Biochemist: The target is oligoribonuclease, an enzyme that degrades very short RNAs. Its sequence is: MQTPANGLVQPLVWVDLEMTGLDPETDAIVEIAVIVTDGALDRMIEGPDLVVSAEEGALAAMVPVVAEMHAKSGLTDAVRRSPLTVADAERQILDFVRQHVPEARTAPLAGNTIHADRMFLRRHMPALEAWVHYRNVDVSTVKELARRWYPEAKVAAPTKGGGHRALADIRESIAELRYYREAIFR

The starting design is an 89-residue minibinder: GLTYTAKEFESDDPNSEGATIMVKDDNGKSTAIDIIEVKLNDNGEYTIKHYPPENGYTEEEKKELFKENPEIKEAVEKAVDYLLFKLFK

Predicted structure:
């Protein structure tokens, strides 16, 4: 019997970040959301979706395509209003994750292109990065293999919605992985 | 000096991300220098395309702009990287 006390068998920690750019050394995290699931993707426990403050210098340094996307989505205004430092946000996310994953280095980090998010976590939220397992569950890897080995399944995959909220994006990533499990895993 | 801005594509295609890159002069006049599209194709691969703007810089003017302003060239390259990131997220 493998029913742990917290009720989650083989948990996964799903994360999505919004950033001011793609360079973890020079760019900042401005939003983080988290969902914890079991390994079968039968249970989803939604955590916080936190907007993180950033200095005006970091916002001003965004390349214009990033600046326009974040302005259009309303994220830039929310960042300016946010009272949360990156350390405050890390603590809240980590408190949530530890409630459902009580042992460090046991639950992989999951998402889409999640290696990019992990690089930002290692630089800016190192306590959170240290709590998840160093292995990834990356839906983008599954999509790359589907493109090469199961092109009909890749073409048939549902299109993702147009939303830009980090929590909603995680829900879409989970739905994508469920699709590929049915379409290409036996 | 020159600054630059971007305007997202006005397309609802979920397999496409894009932007028009513009430079703004000291008088506040914006002129398009590049139209960038990244698109997931039917075969599952992706493409990156640069289109000359209709009422903007010619390719030769763009080359000279990048030669004189390497930071703008770098910003265009970063814009491509970000559009690809969003496409595959």
């Amino acid at each position: 019997m493998q029913t742990p006390a917290n009720g989650l068998v083989q948990p996964l920690v799903w994360v999505d970040l919004e950033m001011t750019g793609l360079d973890p050394e020079t760019d900042a995290i401005v939003e983080i959301a988290v969902i914890v699931t079991d390994g079968a993707l039968d249970r989803m426990i939604e955590g916080p979706d936190l907007v993180v403050s950033a200095e005006e210098g970091a916002l001003a340094a965004m390349v214009p395509v990033v600046a326009e996307m974040h302005a259009k989505s309303g994220l830039t205004d929310a960042v300016r209003r946010s009272p949360l430092t990156v350390a405050d946000a890390e603590r809240q996310i980590l408190d949530f994750v530890r409630q459902h994953v009580p042992e460090a280095r046991t639950a992989p980090l999951a998402g889409n292109t999640i290696h990019a998010d992990r690089m930002f976590l290692r630089r800016h939220m190192p306590a959170l990065e240290a709590w998840v397992h160093y292995r990834n569950v990356d839906v983008s890897t599954v999509k790359e293999l589907a493109r090469r080995w199961y092109p009909e399944a890749k073409v048939a995959a549902p299109t993702k919605g147009g939303g830009h909220r980090a929590l909603a994006d995680i829900r879409e990533s989970i739905a994508e992985l469920r699709y590929y499990r049915e379409a290409i895993f036996r | 000096g020159l600054t630059y801005t971007a305007k997202e594509f006005e397309s609802d295609d979920p397999n496409s991300e894009g932007a028009t890159i513009m430079v703004k002069d000291d008088n506040g006049k914006s002129t398009a220098i590049d139209i960038i599209e990244v698109k997931l194709n039917d075969n599952g691969e992706y493409t990156i395309k640069h289109y000359p703007p209709e009422n903007g810089y010619t390719e030769e003017e763009k080359k000279e702009l990048f030669k004189e302003n390497p930071e703008i060239k770098e910003a265009v390259e970063k814009a491509v990287d970000y559009l690809l990131f969003k496409l595959f997220k």

Where does it sit?

Structural biologist: Across a site that includes the target's largely nonpolar V63 to M69 stretch, M19 and L22, acidic D16 and D117, and a helix bearing K143 and R147. Every structure and change in binding here is computed, not measured.

Biochemist: Would E to R at position 8 tighten or loosen the binder's grip?

Structural biologist: Likely neither, by prediction, so the start remains the current lead. On the binder's first strand, E8 rests against the target's M69; arginine keeps that contact and adds V65. The position appears to tolerate either charge.

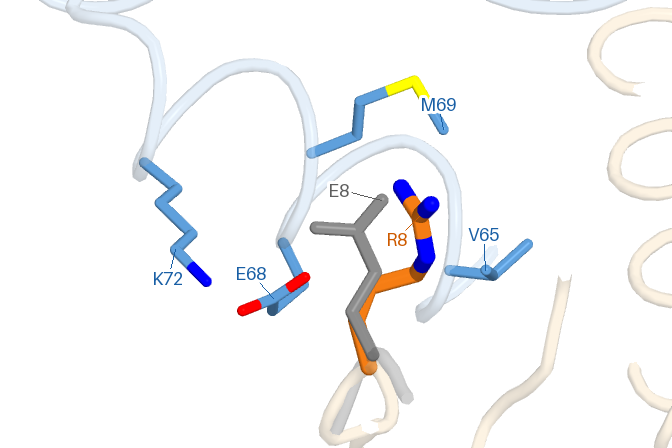
E to R at position 8 near target V65, E68, M69 and K72, with the old side chain gray, the new one orange and target residues blue. These views use one predicted model apiece and draw its polar contacts as dashes; the text goes by what most predictions agree on, which may be fewer bonds.

Biochemist: What do G to E at position 44 and A to S at position 79 do to the strength of the complex?

Structural biologist: They strengthen it in the model, and this variant becomes the current lead. On the fourth strand, G44 only grazes the target's R147, whereas glutamate lies against R147 and K154, forming a salt bridge with the lysine. On the second helix, serine keeps alanine's contact with target V65, although the binder's Y82 loses its own. Either mutation could supply the gain.

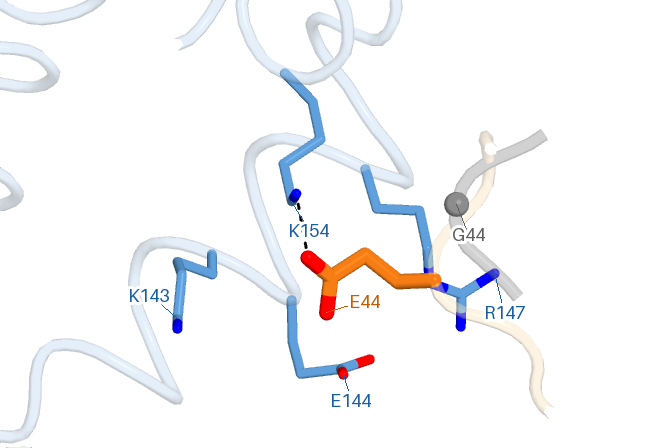
G to E at position 44, with target K143, E144, R147 and K154.

Biochemist: Your verdict on D to I at position 81 with K to L at position 89: tighter, looser or the same?

Structural biologist: Far looser, as predicted, and the binder cannot be placed reliably. In the current lead, D81 just brushes the target's L22, but K89 forms salt bridges with its D16 and D117. Leucine cannot pair with those acids, a plausible cause, though the mutations are not separated.

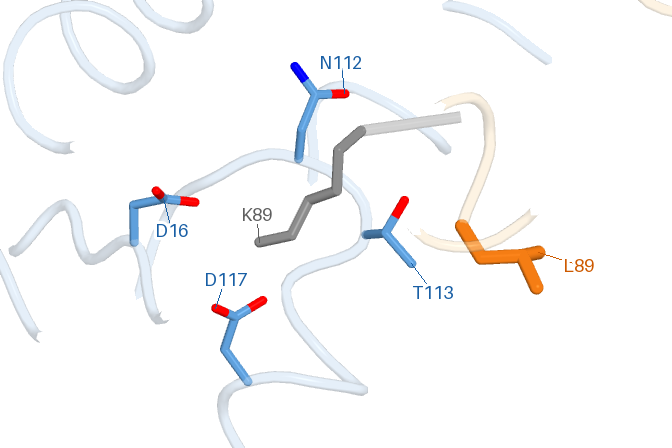
K to L at position 89, overlaid on the earlier design's pose, with target D16, N112, T113 and D117.

Biochemist: Does Y to L at position 82, together with K to L at position 89, enhance affinity over the current lead?

Structural biologist: No, predicted affinity is greatly diminished, and the binding geometry is uncertain. The binder's Y82 normally nestles against the target's L22, V66 and M69. Leucine may cover that nonpolar patch less well than a broad ring, and the charge at position 89 is missing again.

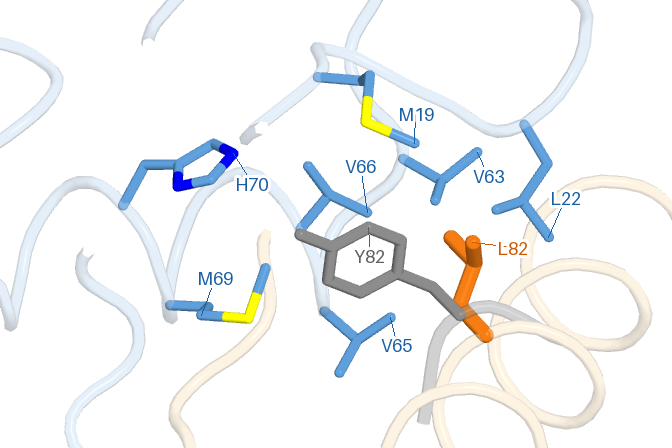
Y to L at position 82, with target L22, V65, V66 and M69.

Biochemist: Up, down or flat: how do E to D at position 45 and D to F at position 81 affect binding?

Structural biologist: Sharply down in the prediction, with no dependable placement. The binder's E45 and D81 hardly reach the target's R147 and L22, respectively, so the contacts don't explain so large a loss.

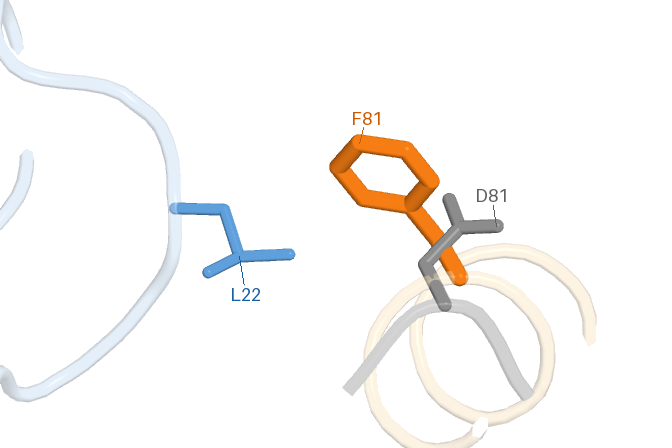
D to F at position 81, with target L22.

Biochemist: If Y to P at position 4 went into the binder, would the complex be more or less stable?

Structural biologist: More stable, as modelled, making this the current lead. Both residues lie against the target's P64. With proline, the binder's A75 also meets P64 and its K89 settles against target N112, while its E44 loses packing with target K154. The compact ring may let the binder seat better around P64, and here the credit belongs to one mutation.

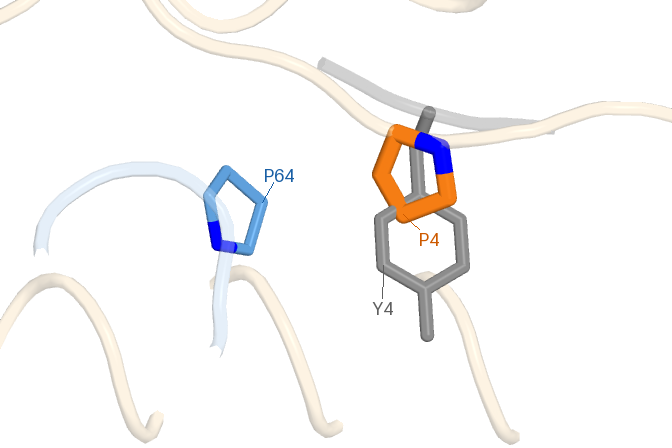
Y to P at position 4, with target P64.

Biochemist: Would K to N at position 7 and S to L at position 79 tighten or loosen the grip?

Structural biologist: Loosen it greatly, the prediction says, leaving no trustworthy arrangement. K7 only skims the target's E68, while S79 sits directly against its V65. Leucine may be too bulky there, though the asparagine could contribute.

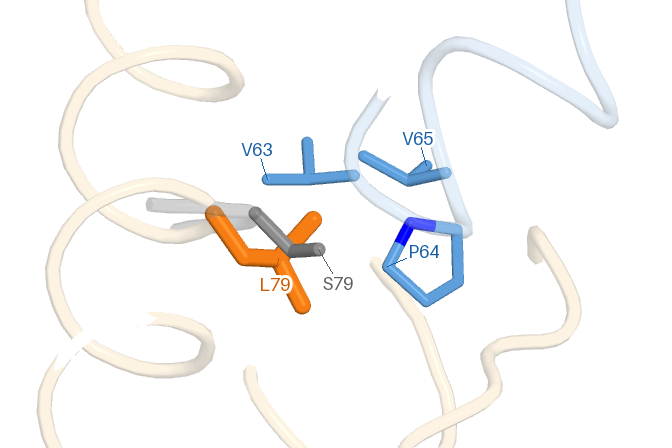
S to L at position 79, with target V63, P64 and V65.

Biochemist: What do A to V at position 6 and E to D at position 10 do to the complex?

Structural biologist: They are predicted to weaken it severely. Valine keeps alanine's contacts with target P64 and V65 and adds E68, but the binder's E8 loses target M69. Shortening residue 10 removes a faint contact with target K72. Perhaps branched valine crowds a spot suited to a methyl group.

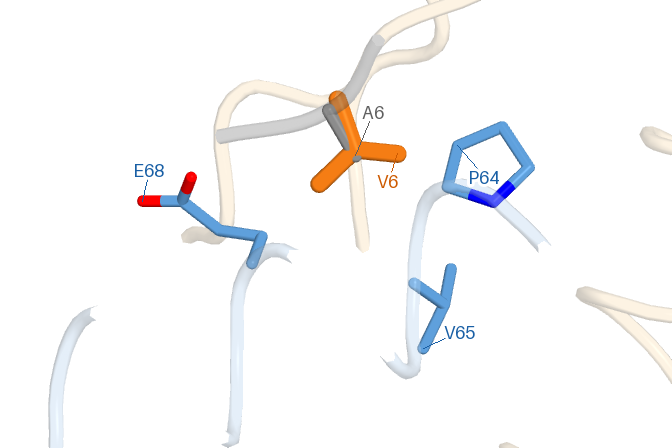
A to V at position 6, with target P64, V65 and E68.

Biochemist: Tighter, looser or the same for T to E at position 5 with Y to M at position 82?

Structural biologist: Looser, by prediction. Residue 5 stays at the fringe of target P64. Methionine keeps tyrosine's contacts with target L22, V66 and M69 and adds G21 and V65, while the binder's F85 gains target A116. A flexible chain may reach further yet fit less well than a rigid ring, though the glutamate could also matter.

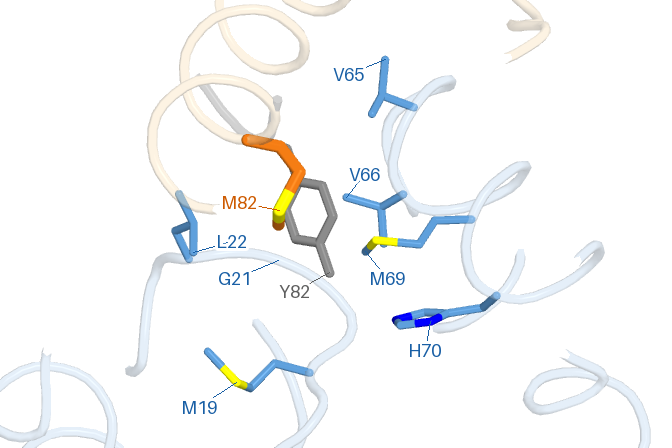
Y to M at position 82, with target G21, L22, V65, V66 and M69.

Biochemist: Is affinity enhanced by L to W at position 83 and K to H at position 89?

Structural biologist: No, computed affinity is diminished. Tryptophan adds target M69 to leucine's contact with V65. Histidine hydrogen-bonds to the target's D16 and the backbone of N112, but lysine's salt bridges disappear, and contacts shift elsewhere. Shorter and mostly neutral, histidine probably suits those acids less well, although tryptophan may share the blame.

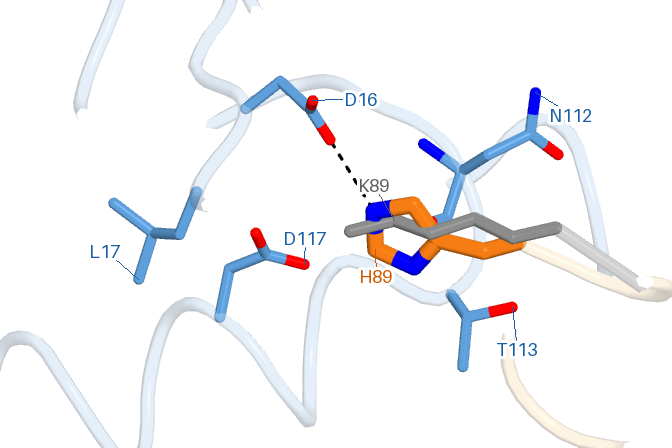
K to H at position 89, with target D16, N112 and D117.

Biochemist: Does binding go up, down or stay flat with T to Y at position 5 and Y to P at position 51?

Structural biologist: Flat in the model, so the current lead stands. Residue 5 still only grazes target P64, and residue 51 has no consistent target contact in either form. The binder's D42 picks up target V155 without evident benefit.

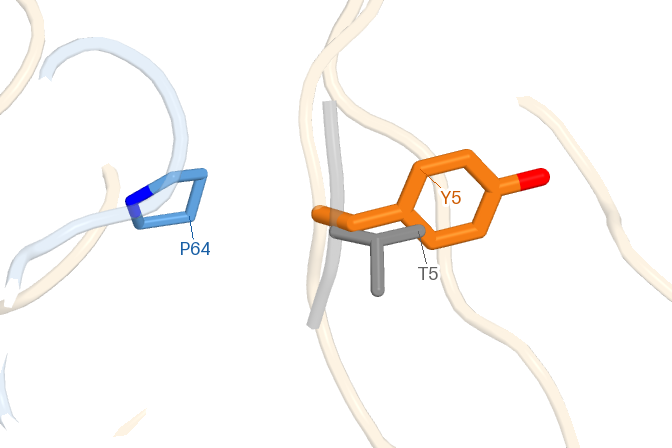
T to Y at position 5, with target P64.

Biochemist: With A to F at position 6 and L to Y at position 83, would the complex be more or less stable?

Structural biologist: Much less stable, as predicted. Residue 6 still meets target P64 and V65, and residue 83 still meets V65. The binder's Y82 and F85 gain contacts, but its P14 and A75 lose target T159 and P64, respectively. The added bulk at either position may shift the binder's seating.

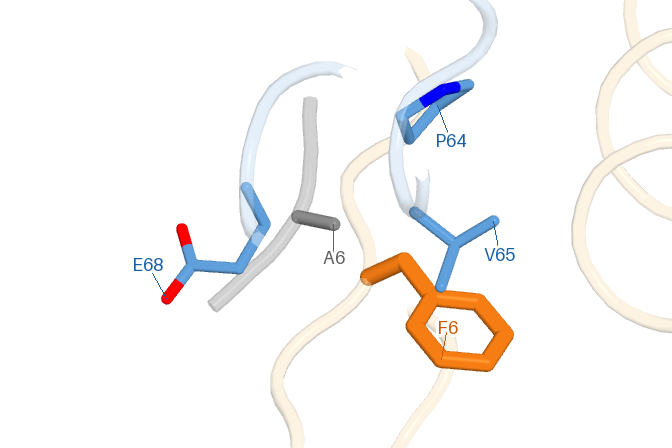
A to F at position 6, with target P64, V65 and E68.

Biochemist: Would A to W at position 6 and Y to R at position 82 tighten or loosen the grip?

Structural biologist: The expected grip is far looser, and the binder's position is unresolved. Tryptophan needs much more room than alanine beside target P64 and V65, and arginine brings charge to tyrosine's nonpolar patch. Either could be responsible.

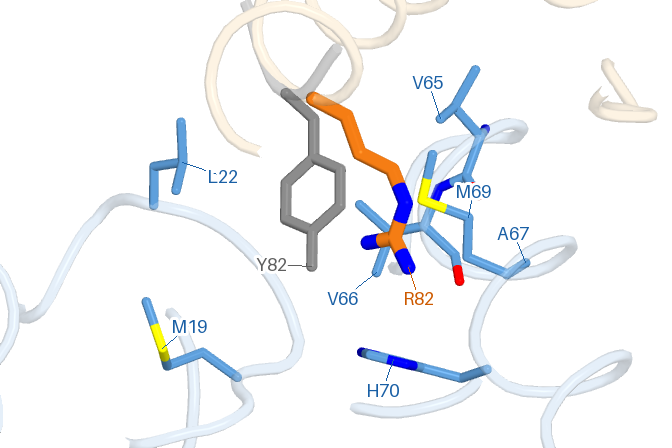
Y to R at position 82, overlaid on the earlier design's pose, with target L22, V65, V66 and M69.

Biochemist: What do E to L at position 8 and E to G at position 44 do to the strength of the complex?

Structural biologist: They strengthen it, by prediction, and both carry forward into the current lead. Beforehand, E8 lies against target E68 and M69, with a backbone hydrogen bond to E68 and a salt bridge to K72. Leucine keeps only the packing, which may suit a nonpolar side chain beside methionine. E44 by now merely brushes target R147, as glycine does, so restoring glycine probably costs little. Neither mutation is isolated.

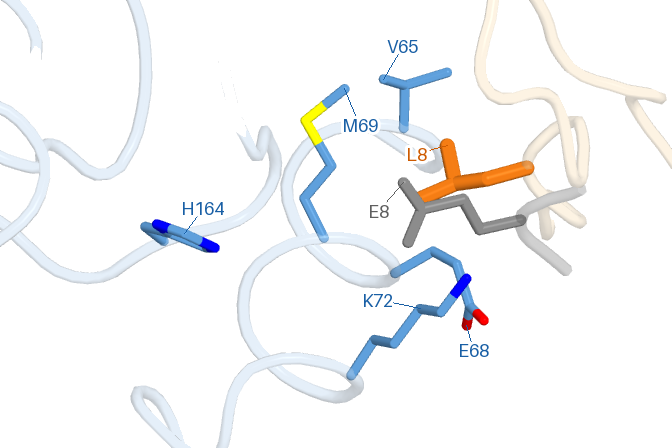
E to L at position 8, with target V65, E68, M69 and K72.

Biochemist: Your verdict on S to T at position 79 with D to T at position 81?

Structural biologist: Looser, as computed. S79 hydrogen-bonds to the backbone of target V65; threonine stays against V65 but loses that bond. Residue 81 remains marginal to target L22. The binder's A75 and L83 lose contacts while its Y82 and F85 gain some. The extra methyl at 79 may disturb a close fit, but every variant replacing D81 also fares worse.

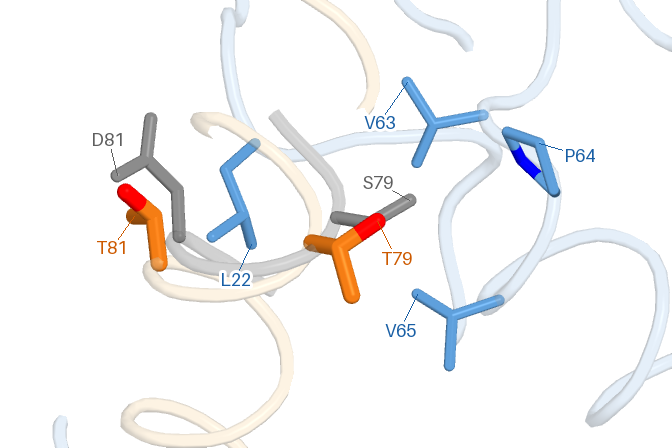
S to T at position 79 and D to T at position 81, with target L22, V63, P64 and V65.

Biochemist: Do L to P at position 8 and K to F at position 78 enhance affinity?

Structural biologist: No, predicted affinity falls steeply. Proline retains leucine's contacts with target E68 and M69, and phenylalanine extends from lysine's partner, target V63, to G21, L22 and V66. However, the binder's S79 loses its hydrogen bond, and its A75 and K86 lose target P64 and M69, respectively. Proline may distort the strand here, or the phenyl ring may displace the helix.

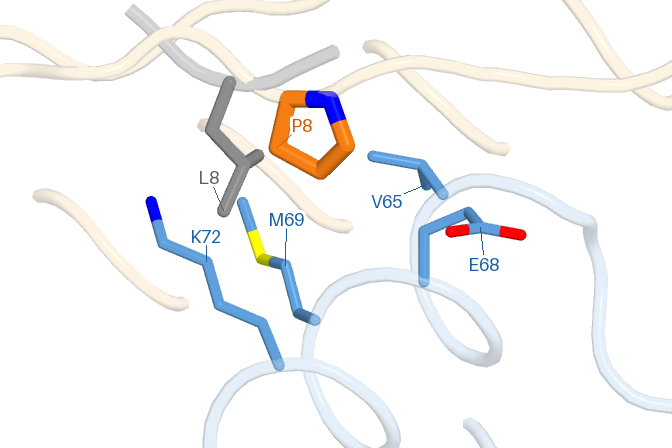
L to P at position 8, with target V65, E68, M69 and K72.

Biochemist: Up, down or flat for P to W at position 4 and F to W at position 88?

Structural biologist: Down, in the prediction. W4 still meets target P64. Where F88 only skims the surface, W88 lies against target K143, E144 and R147, with a backbone hydrogen bond to K143. Yet the binder's L40 loses target R147, its A75 moves from target P64 to V63, and its S79 loses the hydrogen bond. The larger rings may gain contact at the expense of overall fit.

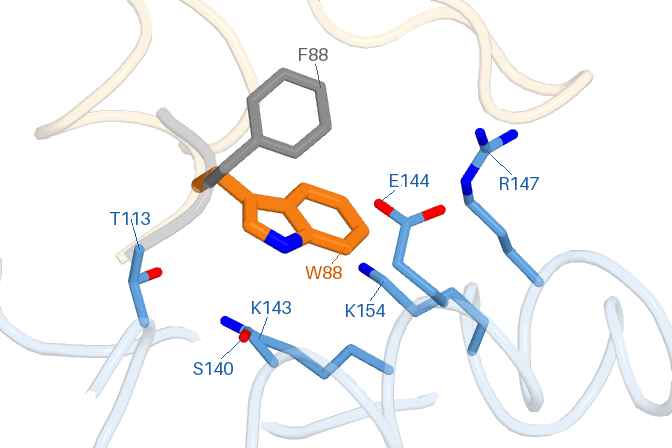
F to W at position 88, with target K143, E144 and R147.

Biochemist: Which design ranks best overall?

Structural biologist: The one that differs from the start by Y to P at position 4, E to L at position 8 and A to S at position 79, with glycine back at 44. Its predicted binding is far better than the start's, and its interface is modelled with confidence: GLTPTAKLFESDDPNSEGATIMVKDDNGKSTAIDIIEVKLNDNGEYTIKHYPPENGYTEEEKKELFKENPEIKEAVEKSVDYLLFKLFK

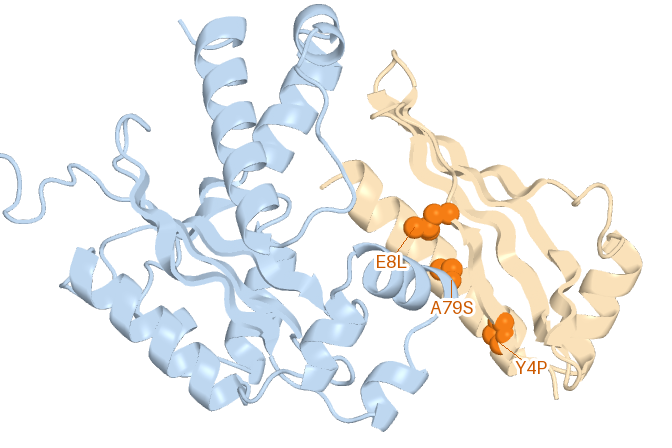
The whole final complex, with the target pale blue, the binder pale orange and side chains that differ from the start as orange spheres.

Biochemist: So what does this target want from a binder?

Structural biologist: The predictions favor compact binder residues around the target's P64 and V65: proline at 4, alanine at 6 and 75, and serine at 79, which can hydrogen-bond to the target backbone. They favor leucine at 8 beside target M69, and tyrosine at 82 against target L22, V66 and M69, with the binder's L83 and F85 extending the nonpolar contact. At 89, they favor lysine paired with target D16 and D117.

They disfavor variants that add bulk at 6, 79 or 83, replace the binder's Y82 or D81, or remove the charge at 89, though these lessons come from paired mutations. Extra contacts alone are a poor guide, especially when a larger side chain disturbs the existing fit.